Client: My target is a DUF4783 domain-containing protein from Cytophagales: MMRTFKMKDFLLLLLTISLFTFTGHTLQAQSDVTNGAKAALKSGNSRELAKYFNSSIELIVEAENVDMDKVSNAQAELILKTFFQKYPAKDFTYGHQGSSPEGLQYSTGTYQSANGSFLVYMVVKQFGGKYLIDRIDFRNQ

The starting antibody Fv is: VH: QVQLVQSGAEVKKPGASVKVSCKAFGYNFTDTNIHWVRQAPGQGLEWVGWINILFVLIRYAQKFQGRVTMTRDTSISTAYMELSRLRSDDTAVYYCARRKKRFRSTLYSWGQGTMVTVSS VL: DIQMTQSPSSVSASVGDRVTIACQASQYSRNLLNWYQQRPGKAPQLLIYATSKLQSGVPSRFSGSGSGTDFTLTINSLQPEDFATYYCQQKDSSRITFGGGTKLEIK

Predicted starting complex, target first:
Amino acid sequence: MMRTFKMKDFLLLLLTISLFTFTGHTLQAQSDVTNGAKAALKSGNSRELAKYFNSSIELIVEAENVDMDKVSNAQAELILKTFFQKYPAKDFTYGHQGSSPEGLQYSTGTYQSANGSFLVYMVVKQFGGKYLIDRIDFRNQ
Amino acid sequence: QVQLVQSGAEVKKPGASVKVSCKAFGYNFTDTNIHWVRQAPGQGLEWVGWINILFVLIRYAQKFQGRVTMTRDTSISTAYMELSRLRSDDTAVYYCARRKKRFRSTLYSWGQGTMVTVSS
Amino acid sequence: DIQMTQSPSSVSASVGDRVTIACQASQYSRNLLNWYQQRPGKAPQLLIYATSKLQSGVPSRFSGSGSGTDFTLTINSLQPEDFATYYCQQKDSSRITFGGGTKLEIK
């Protein structure tokens, strides 16, 4: 069945694509971090997760006694590699999500492992036009 | 019972360094963090910093940044605090303390303290 | 860093009295507040954690309360062993701050 377009449908499509592209660029950048972090957490892949980190982040990993207001991306990756090795991933699902007037995005989720279940808290901020993880917590349930 | 046993009293001259030890008993040494807190004679408690034993993650109070070094030796379950370029106002009792599990900021078990005297 | 202001700096009281010690933070922190007791010549001991929870072995005459930037320690019916110095403590970021202390003396 061939699709037919009229000029008014084409103009409506162009308007919706243009509006969606502008807002979609911002939403896609936020969505890239949200989806990329979910995929990395579901696979327990610290290197993939660290691709979304700022150059330094706030990191809490209760099971590892890590409570740092600032660690480098590289150190965070190493700490999380140890955590994921101890607690191999079974699943990760988002829970609550929200934002502040300043554009700070926060979310919660559950990291499931055969060896335990962990509450994850994540903060995403914009840095130089790029959305990056600024904080991530792994808390014992 | 958990115990933290510290090294003995020290007398130092200005400009020297001191290294205080804190040996842990009764728990797995890598299971928590060690904090260092000092108290000058007749004064209040002053936090110096902390170390995560497993990953060697460290935070110092801003006042001590550049003069303090915290280390550990897991083979003998011992944490260390070294303070360099000592001044007379570094005279204090230095305590180590273990963080209470599951409470990020709570100091549960304290060593007996180490008196460090800095005098000419 | 957060600053912790304790008041009063000292208090004289008699056995059986009720004493309240205040602790004020310079800015809001989501972290809960701890209280420590230090008897003369001894290391500090944890008294109250998470603002209001009594450490194991602490008598019920001690209570902690507060929220935001304002916290209190209350001692009901003072006993001779309660004459000590009391410190509040909070965490800001990954750093620890103590209050200046309150010395509780026998009248």

Where does it sit?

Consultant: Mainly along the target's strand and loop residues E64 to D69, and against helix residues I79 and T82. HC and LC mark the antibody's heavy and light chains, and unprefixed residues are the target's. Numbering is sequential along each chain. All structures and binding effects here are computed predictions, not laboratory measurements.

Client: Trial 1 is HC R102H, in CDR-H3, where the arginine grazes N140. What happens?

Consultant: It is predicted to be harmless, with no real gain, so the parent stays. The histidine hydrogen-bonds to N140, while LC S94 stops resting against D69.

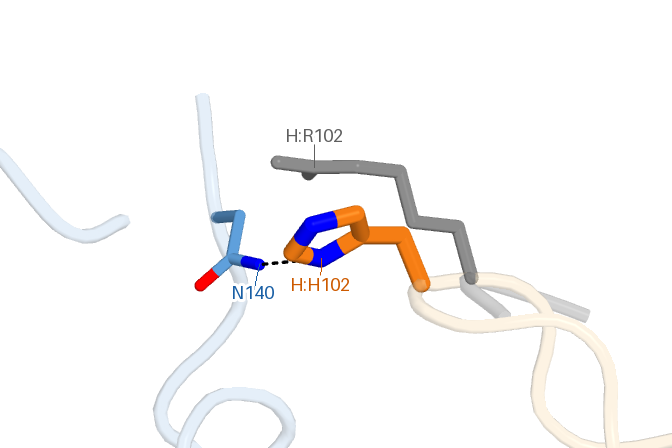
HC R102H near N140, with the old side chain gray, the new one orange and target residues blue. Each close-up shows one of several predicted models, with close polar atoms joined by dashes; the text goes by what most predictions agree on, which may be fewer bonds.

Client: Trial 2 pairs HC I58L with HC R59L in CDR-H2. The isoleucine brushes M68; the arginine lies against M68, forms a salt bridge with D69 and hydrogen-bonds to the K70 backbone.

Consultant: The pair is predicted to be harmful and is dropped. No reliable binding arrangement emerges. Leucine cannot form the salt bridge, a plausible cause, although the mutations are not separated.

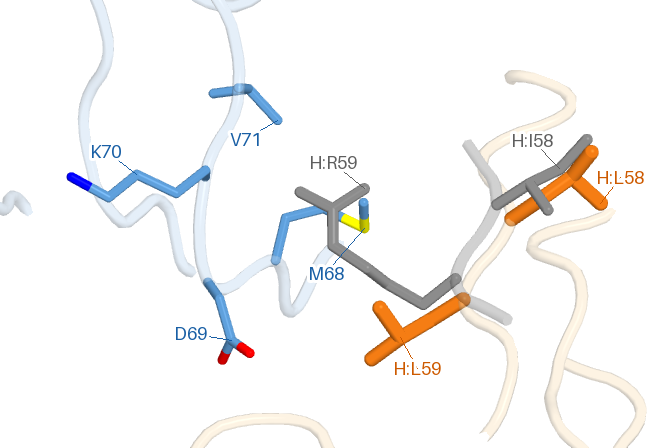
HC I58L and HC R59L with M68, D69, K70 and V71.

Client: Trial 3 combines HC R99A and HC R102T in CDR-H3. The first arginine hydrogen-bonds to N65, and the second skims N140.

Consultant: Together they are predicted to destabilize the complex severely, so the parent stands. The antibody's placement becomes uncertain. Alanine's side chain cannot hydrogen-bond to N65, but either mutation could be responsible.

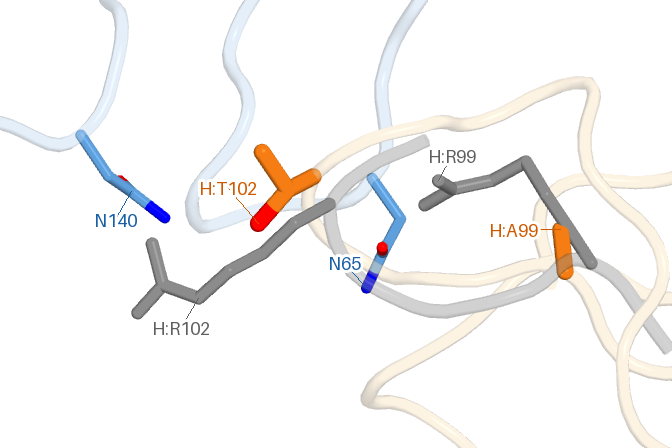
HC R99A and HC R102T with N65 and N140.

Client: And trial 4, HC R99Q alone, replacing that hydrogen-bond partner of N65?

Consultant: This is predicted to be helpful and becomes the parent. Glutamine only brushes N65, and some contacts with D67 and D69 disappear, so the contacts do not explain the gain.

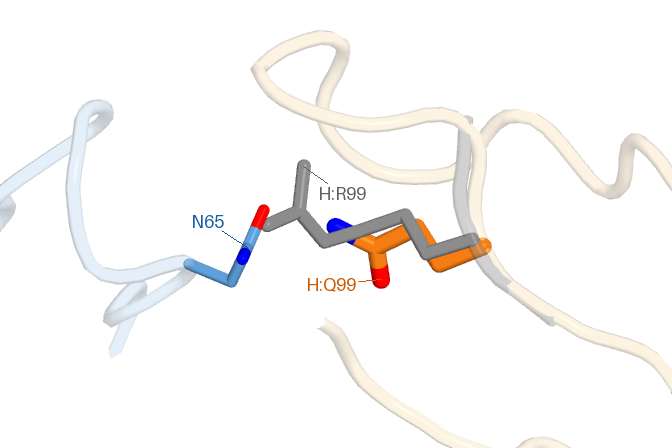
HC R99Q near N65, with the old binder laid onto the new pose.

Client: Trial 5 is HC L57V. This CDR-H2 leucine nestles against V66, M68 and I79.

Consultant: Valine is predicted to be very damaging, and leucine stays. The variant has no dependable pose. Valine is also hydrophobic, but it is shorter and branches nearer the backbone, so it probably cannot span this patch between strand and helix.

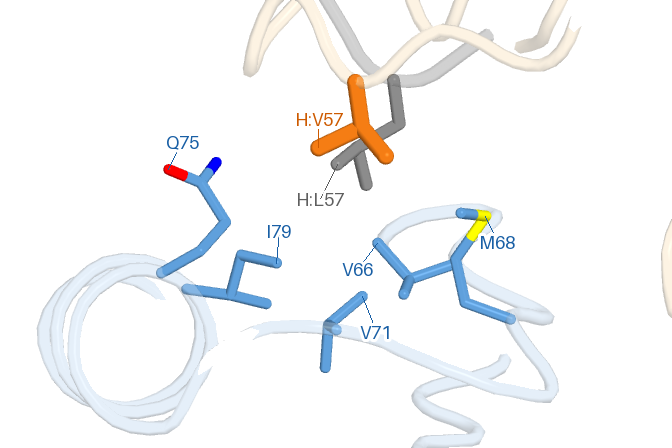
HC L57V with V66, M68, V71, Q75 and I79.

Client: Trial 6 makes HC F55R and LC S94F. The CDR-H2 phenylalanine rests on E64, V66, I79 and T82; the CDR-L3 serine currently hydrogen-bonds to the backbone of D67 and D69.

Consultant: The combination is predicted to be highly harmful and is discarded. It cannot be docked with confidence. Arginine may bring charge into a hydrophobic patch, while the new phenylalanine removes a hydrogen-bonding hydroxyl. Either could matter.

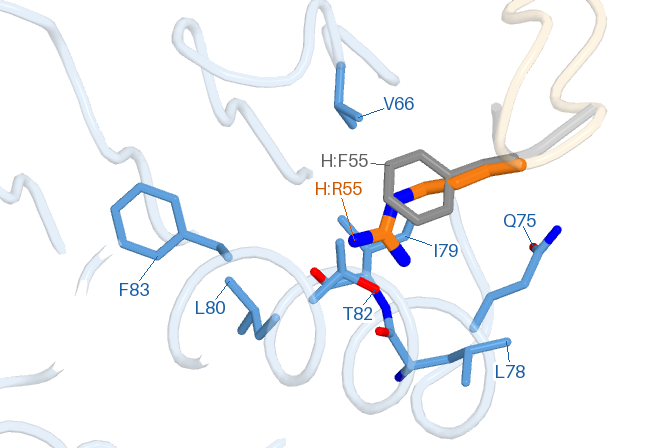
HC F55R near V66, I79 and T82, with the variant laid onto the earlier design's pose.

Client: What about trial 7, HC I58W? That isoleucine makes only glancing contact with M68.

Consultant: Tryptophan is predicted to be tolerated, without improving on the parent, which stays. It too just skims M68, and HC N33 now leans on N65. This side chain probably points away from the target.

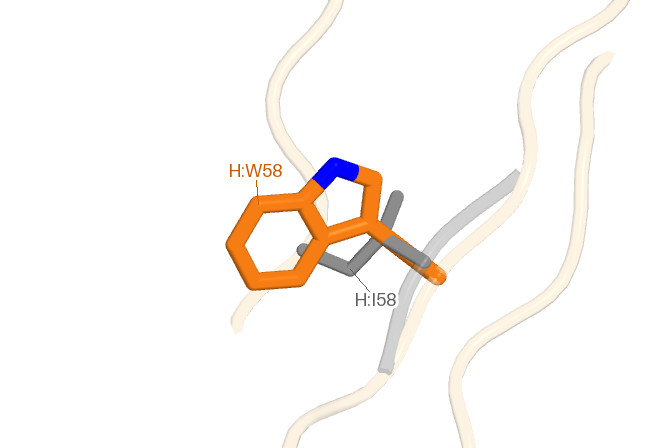
HC I58W, with no target residue close enough to be drawn.

Client: Trial 8 is HC K101F, at a CDR-H3 lysine that only just reaches N65.

Consultant: It is predicted to destabilize the complex, so lysine is retained. The ring finds no lasting target contact. An effect on loop shape is possible, but the contacts offer little explanation.

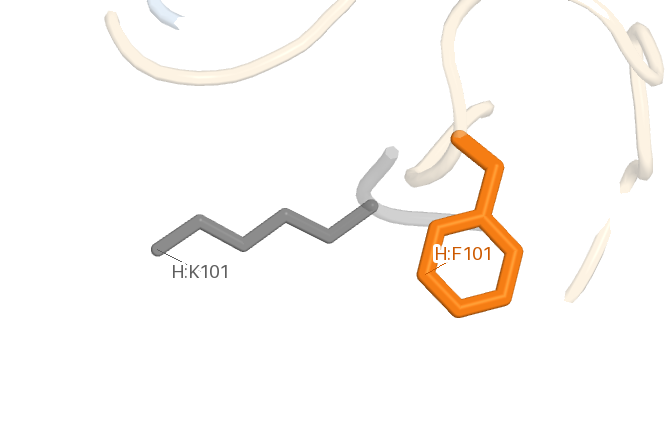
HC K101F, with the old binder laid onto the new pose and no target residue near enough to draw.

Client: Trial 9 is HC R102S. In this parent, the arginine lies against N140.

Consultant: Serine is predicted to be advantageous and joins HC R99Q in the parent. It hydrogen-bonds to N140 and, through its backbone, to N65. Histidine also bonds to N140 without benefit, so the gain may come from a small residue letting the backbone approach N65. Threonine, tried only alongside HC R99A, cannot test that idea.

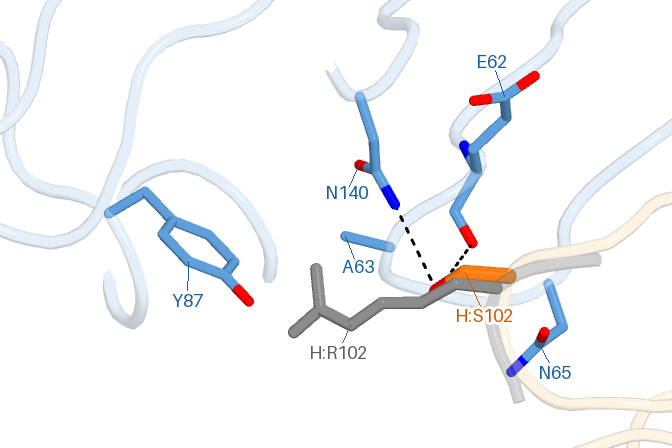
HC R102S with E62, A63, N65, Y87 and N140.

Client: Trial 10 couples HC N52S with HC F55L in CDR-H2. The asparagine hydrogen-bonds to the backbone of E64 and N65; the phenylalanine covers E64, V66, I79 and T82.

Consultant: These are predicted to be severely damaging together, and neither is kept. No trustworthy pose results. Both substitutions preserve the general chemistry but shrink the side chain, suggesting that reach matters at one or both positions.

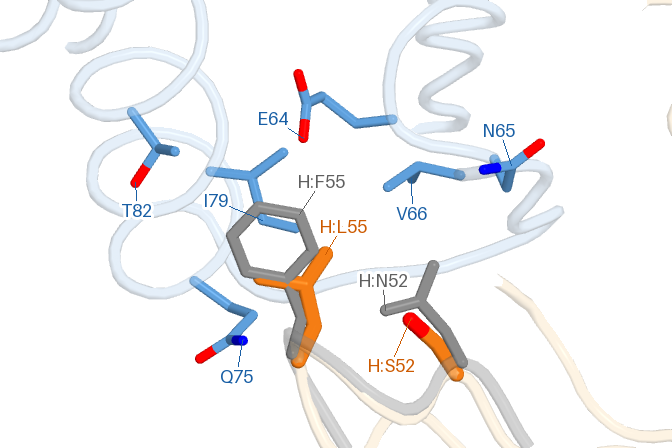
HC N52S and HC F55L near E64, N65, V66, I79 and T82, with the variant laid onto the earlier design's pose.

Client: Trial 11 is LC S93E, in CDR-L3, where the serine now hydrogen-bonds to D69.

Consultant: That is predicted to be harmful, leaving the parent unchanged. Glutamate puts negative charge beside D69, and LC S94 loses its bonds to the D67 and D69 backbone. Repulsion probably displaces the loop.

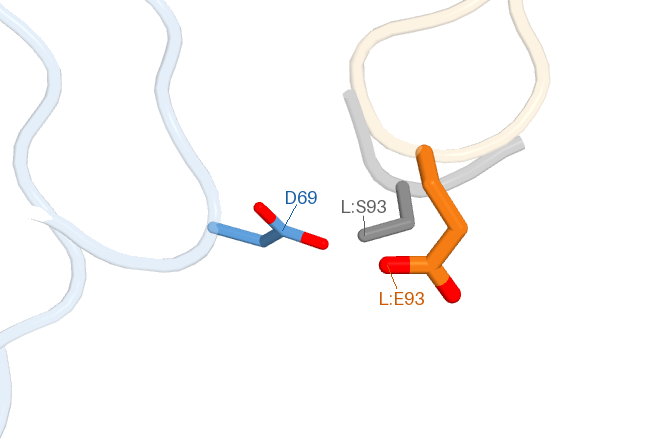
LC S93E beside D69.

Client: Trial 12 makes HC R59Y alone. The arginine still touches M68, pairs with D69 and bonds to the K70 backbone.

Consultant: Tyrosine is predicted to destabilize the complex greatly, so arginine remains. The new side chain lies against D69 and hydrogen-bonds to it, but a neutral group apparently cannot replace arginine's charge and wider contacts.

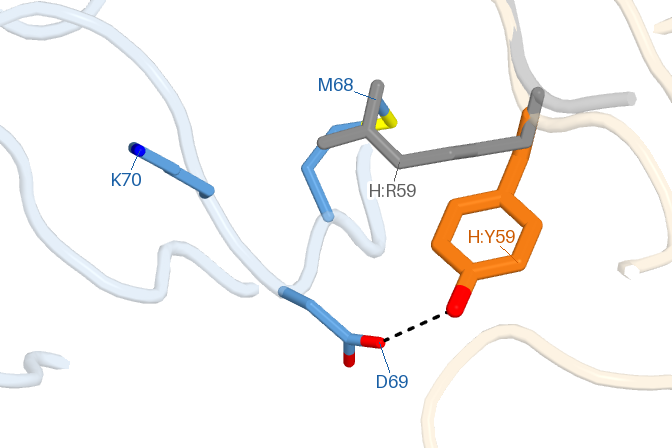
HC R59Y with M68, D69 and K70.

Client: Trial 13 combines HC F55K and HC R104Y. The phenylalanine occupies its patch around V66 and I79. The CDR-H3 arginine touches I60 and forms salt bridges with E62 and D67, close to the positive R135 and R139.

Consultant: This pair is predicted to be very harmful and is set aside. Its binding geometry is unresolved. Lysine on the hydrophobic patch is a reasonable suspect, though tyrosine's share is unknown.

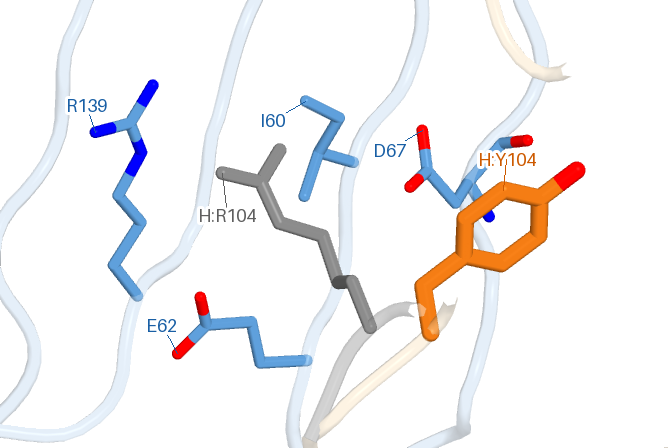
HC R104Y with I60, E62, D67 and R139, the variant laid onto the earlier design's pose.

Client: Trial 14 combines HC R104I and LC L32Y. The arginine has those same neighbours; the CDR-L1 leucine has no persistent target contact.

Consultant: The mutations are predicted to stabilize the complex, and both enter the parent. Isoleucine sits against N65 and D67, while tyrosine makes no stable contact. HC T32 and HC Q99 gain hydrogen bonds to N65, although HC R59 lets go of M68 and K70, and LC S94 of the D69 backbone. Less repulsion from R135 and R139 and a closer fit around N65 may outweigh the lost salt bridges, but neither mutation can be credited alone.

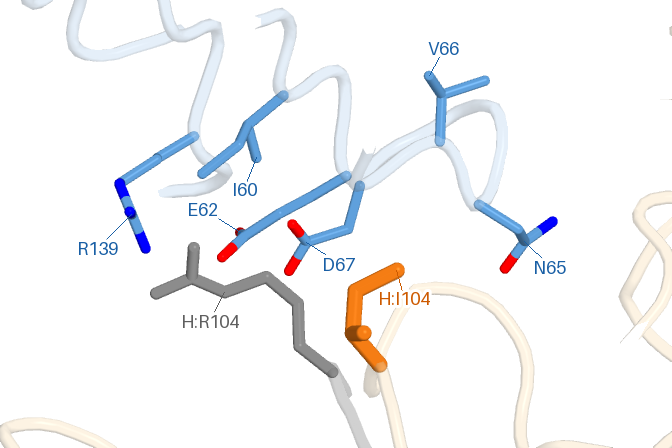
HC R104I with I60, E62, N65, V66, D67 and R139.

Client: Trial 15 makes HC T32S and HC R59E. The CDR-H1 threonine hydrogen-bonds to N65, and the arginine has its salt bridge with D69.

Consultant: The change is predicted to be damaging and is not adopted. Serine only grazes N65, and glutamate rests on M68 without pairing with D69. LC K91 gains contact with D67 and LC S94 with D69, apparently too little to offset the lost hydrogen bond and reversed charge, whose separate costs are unknown.

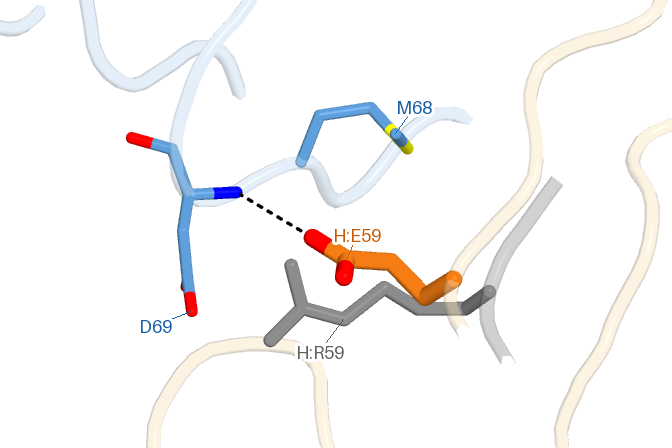
HC R59E with M68 and D69.

Client: Which design is best overall?

Consultant: The one from trial 14, carrying HC R99Q, HC R102S, HC R104I and LC L32Y. Together they are predicted to stabilize the complex greatly relative to the start. Its sequence is: VH: QVQLVQSGAEVKKPGASVKVSCKAFGYNFTDTNIHWVRQAPGQGLEWVGWINILFVLIRYAQKFQGRVTMTRDTSISTAYMELSRLRSDDTAVYYCARQKKSFISTLYSWGQGTMVTVSS VL: DIQMTQSPSSVSASVGDRVTIACQASQYSRNYLNWYQQRPGKAPQLLIYATSKLQSGVPSRFSGSGSGTDFTLTINSLQPEDFATYYCQQKDSSRITFGGGTKLEIK

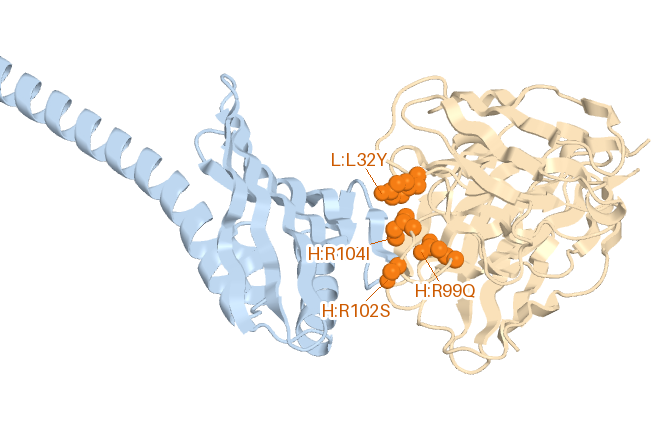
The whole final complex, target pale blue and binder pale orange, with side chains that differ from the start as orange spheres.

Client: So what does this target want from a binder?

Consultant: The predictions favor large hydrophobic side chains over V66, M68 and I79, supplied by HC W50, HC F55 and HC L57. They also favor hydrogen bonds around N65, from HC T32, HC N33, HC N52 and HC Q99 and the backbones of HC D31 and HC S102. Positive charge suits particular places: HC R59 opposite D69, and LC K91 opposite D67. In CDR-H3, the preferred design replaces arginines with polar glutamine at HC 99, small serine at HC 102 and hydrophobic isoleucine at HC 104, the last tried only with LC Y32.

The predictions argue against shortening HC L57, replacing HC R59, placing an acid beside D69 or putting phenylalanine at HC 101. HC F55 also looks best left alone, although that evidence comes entirely from paired mutations.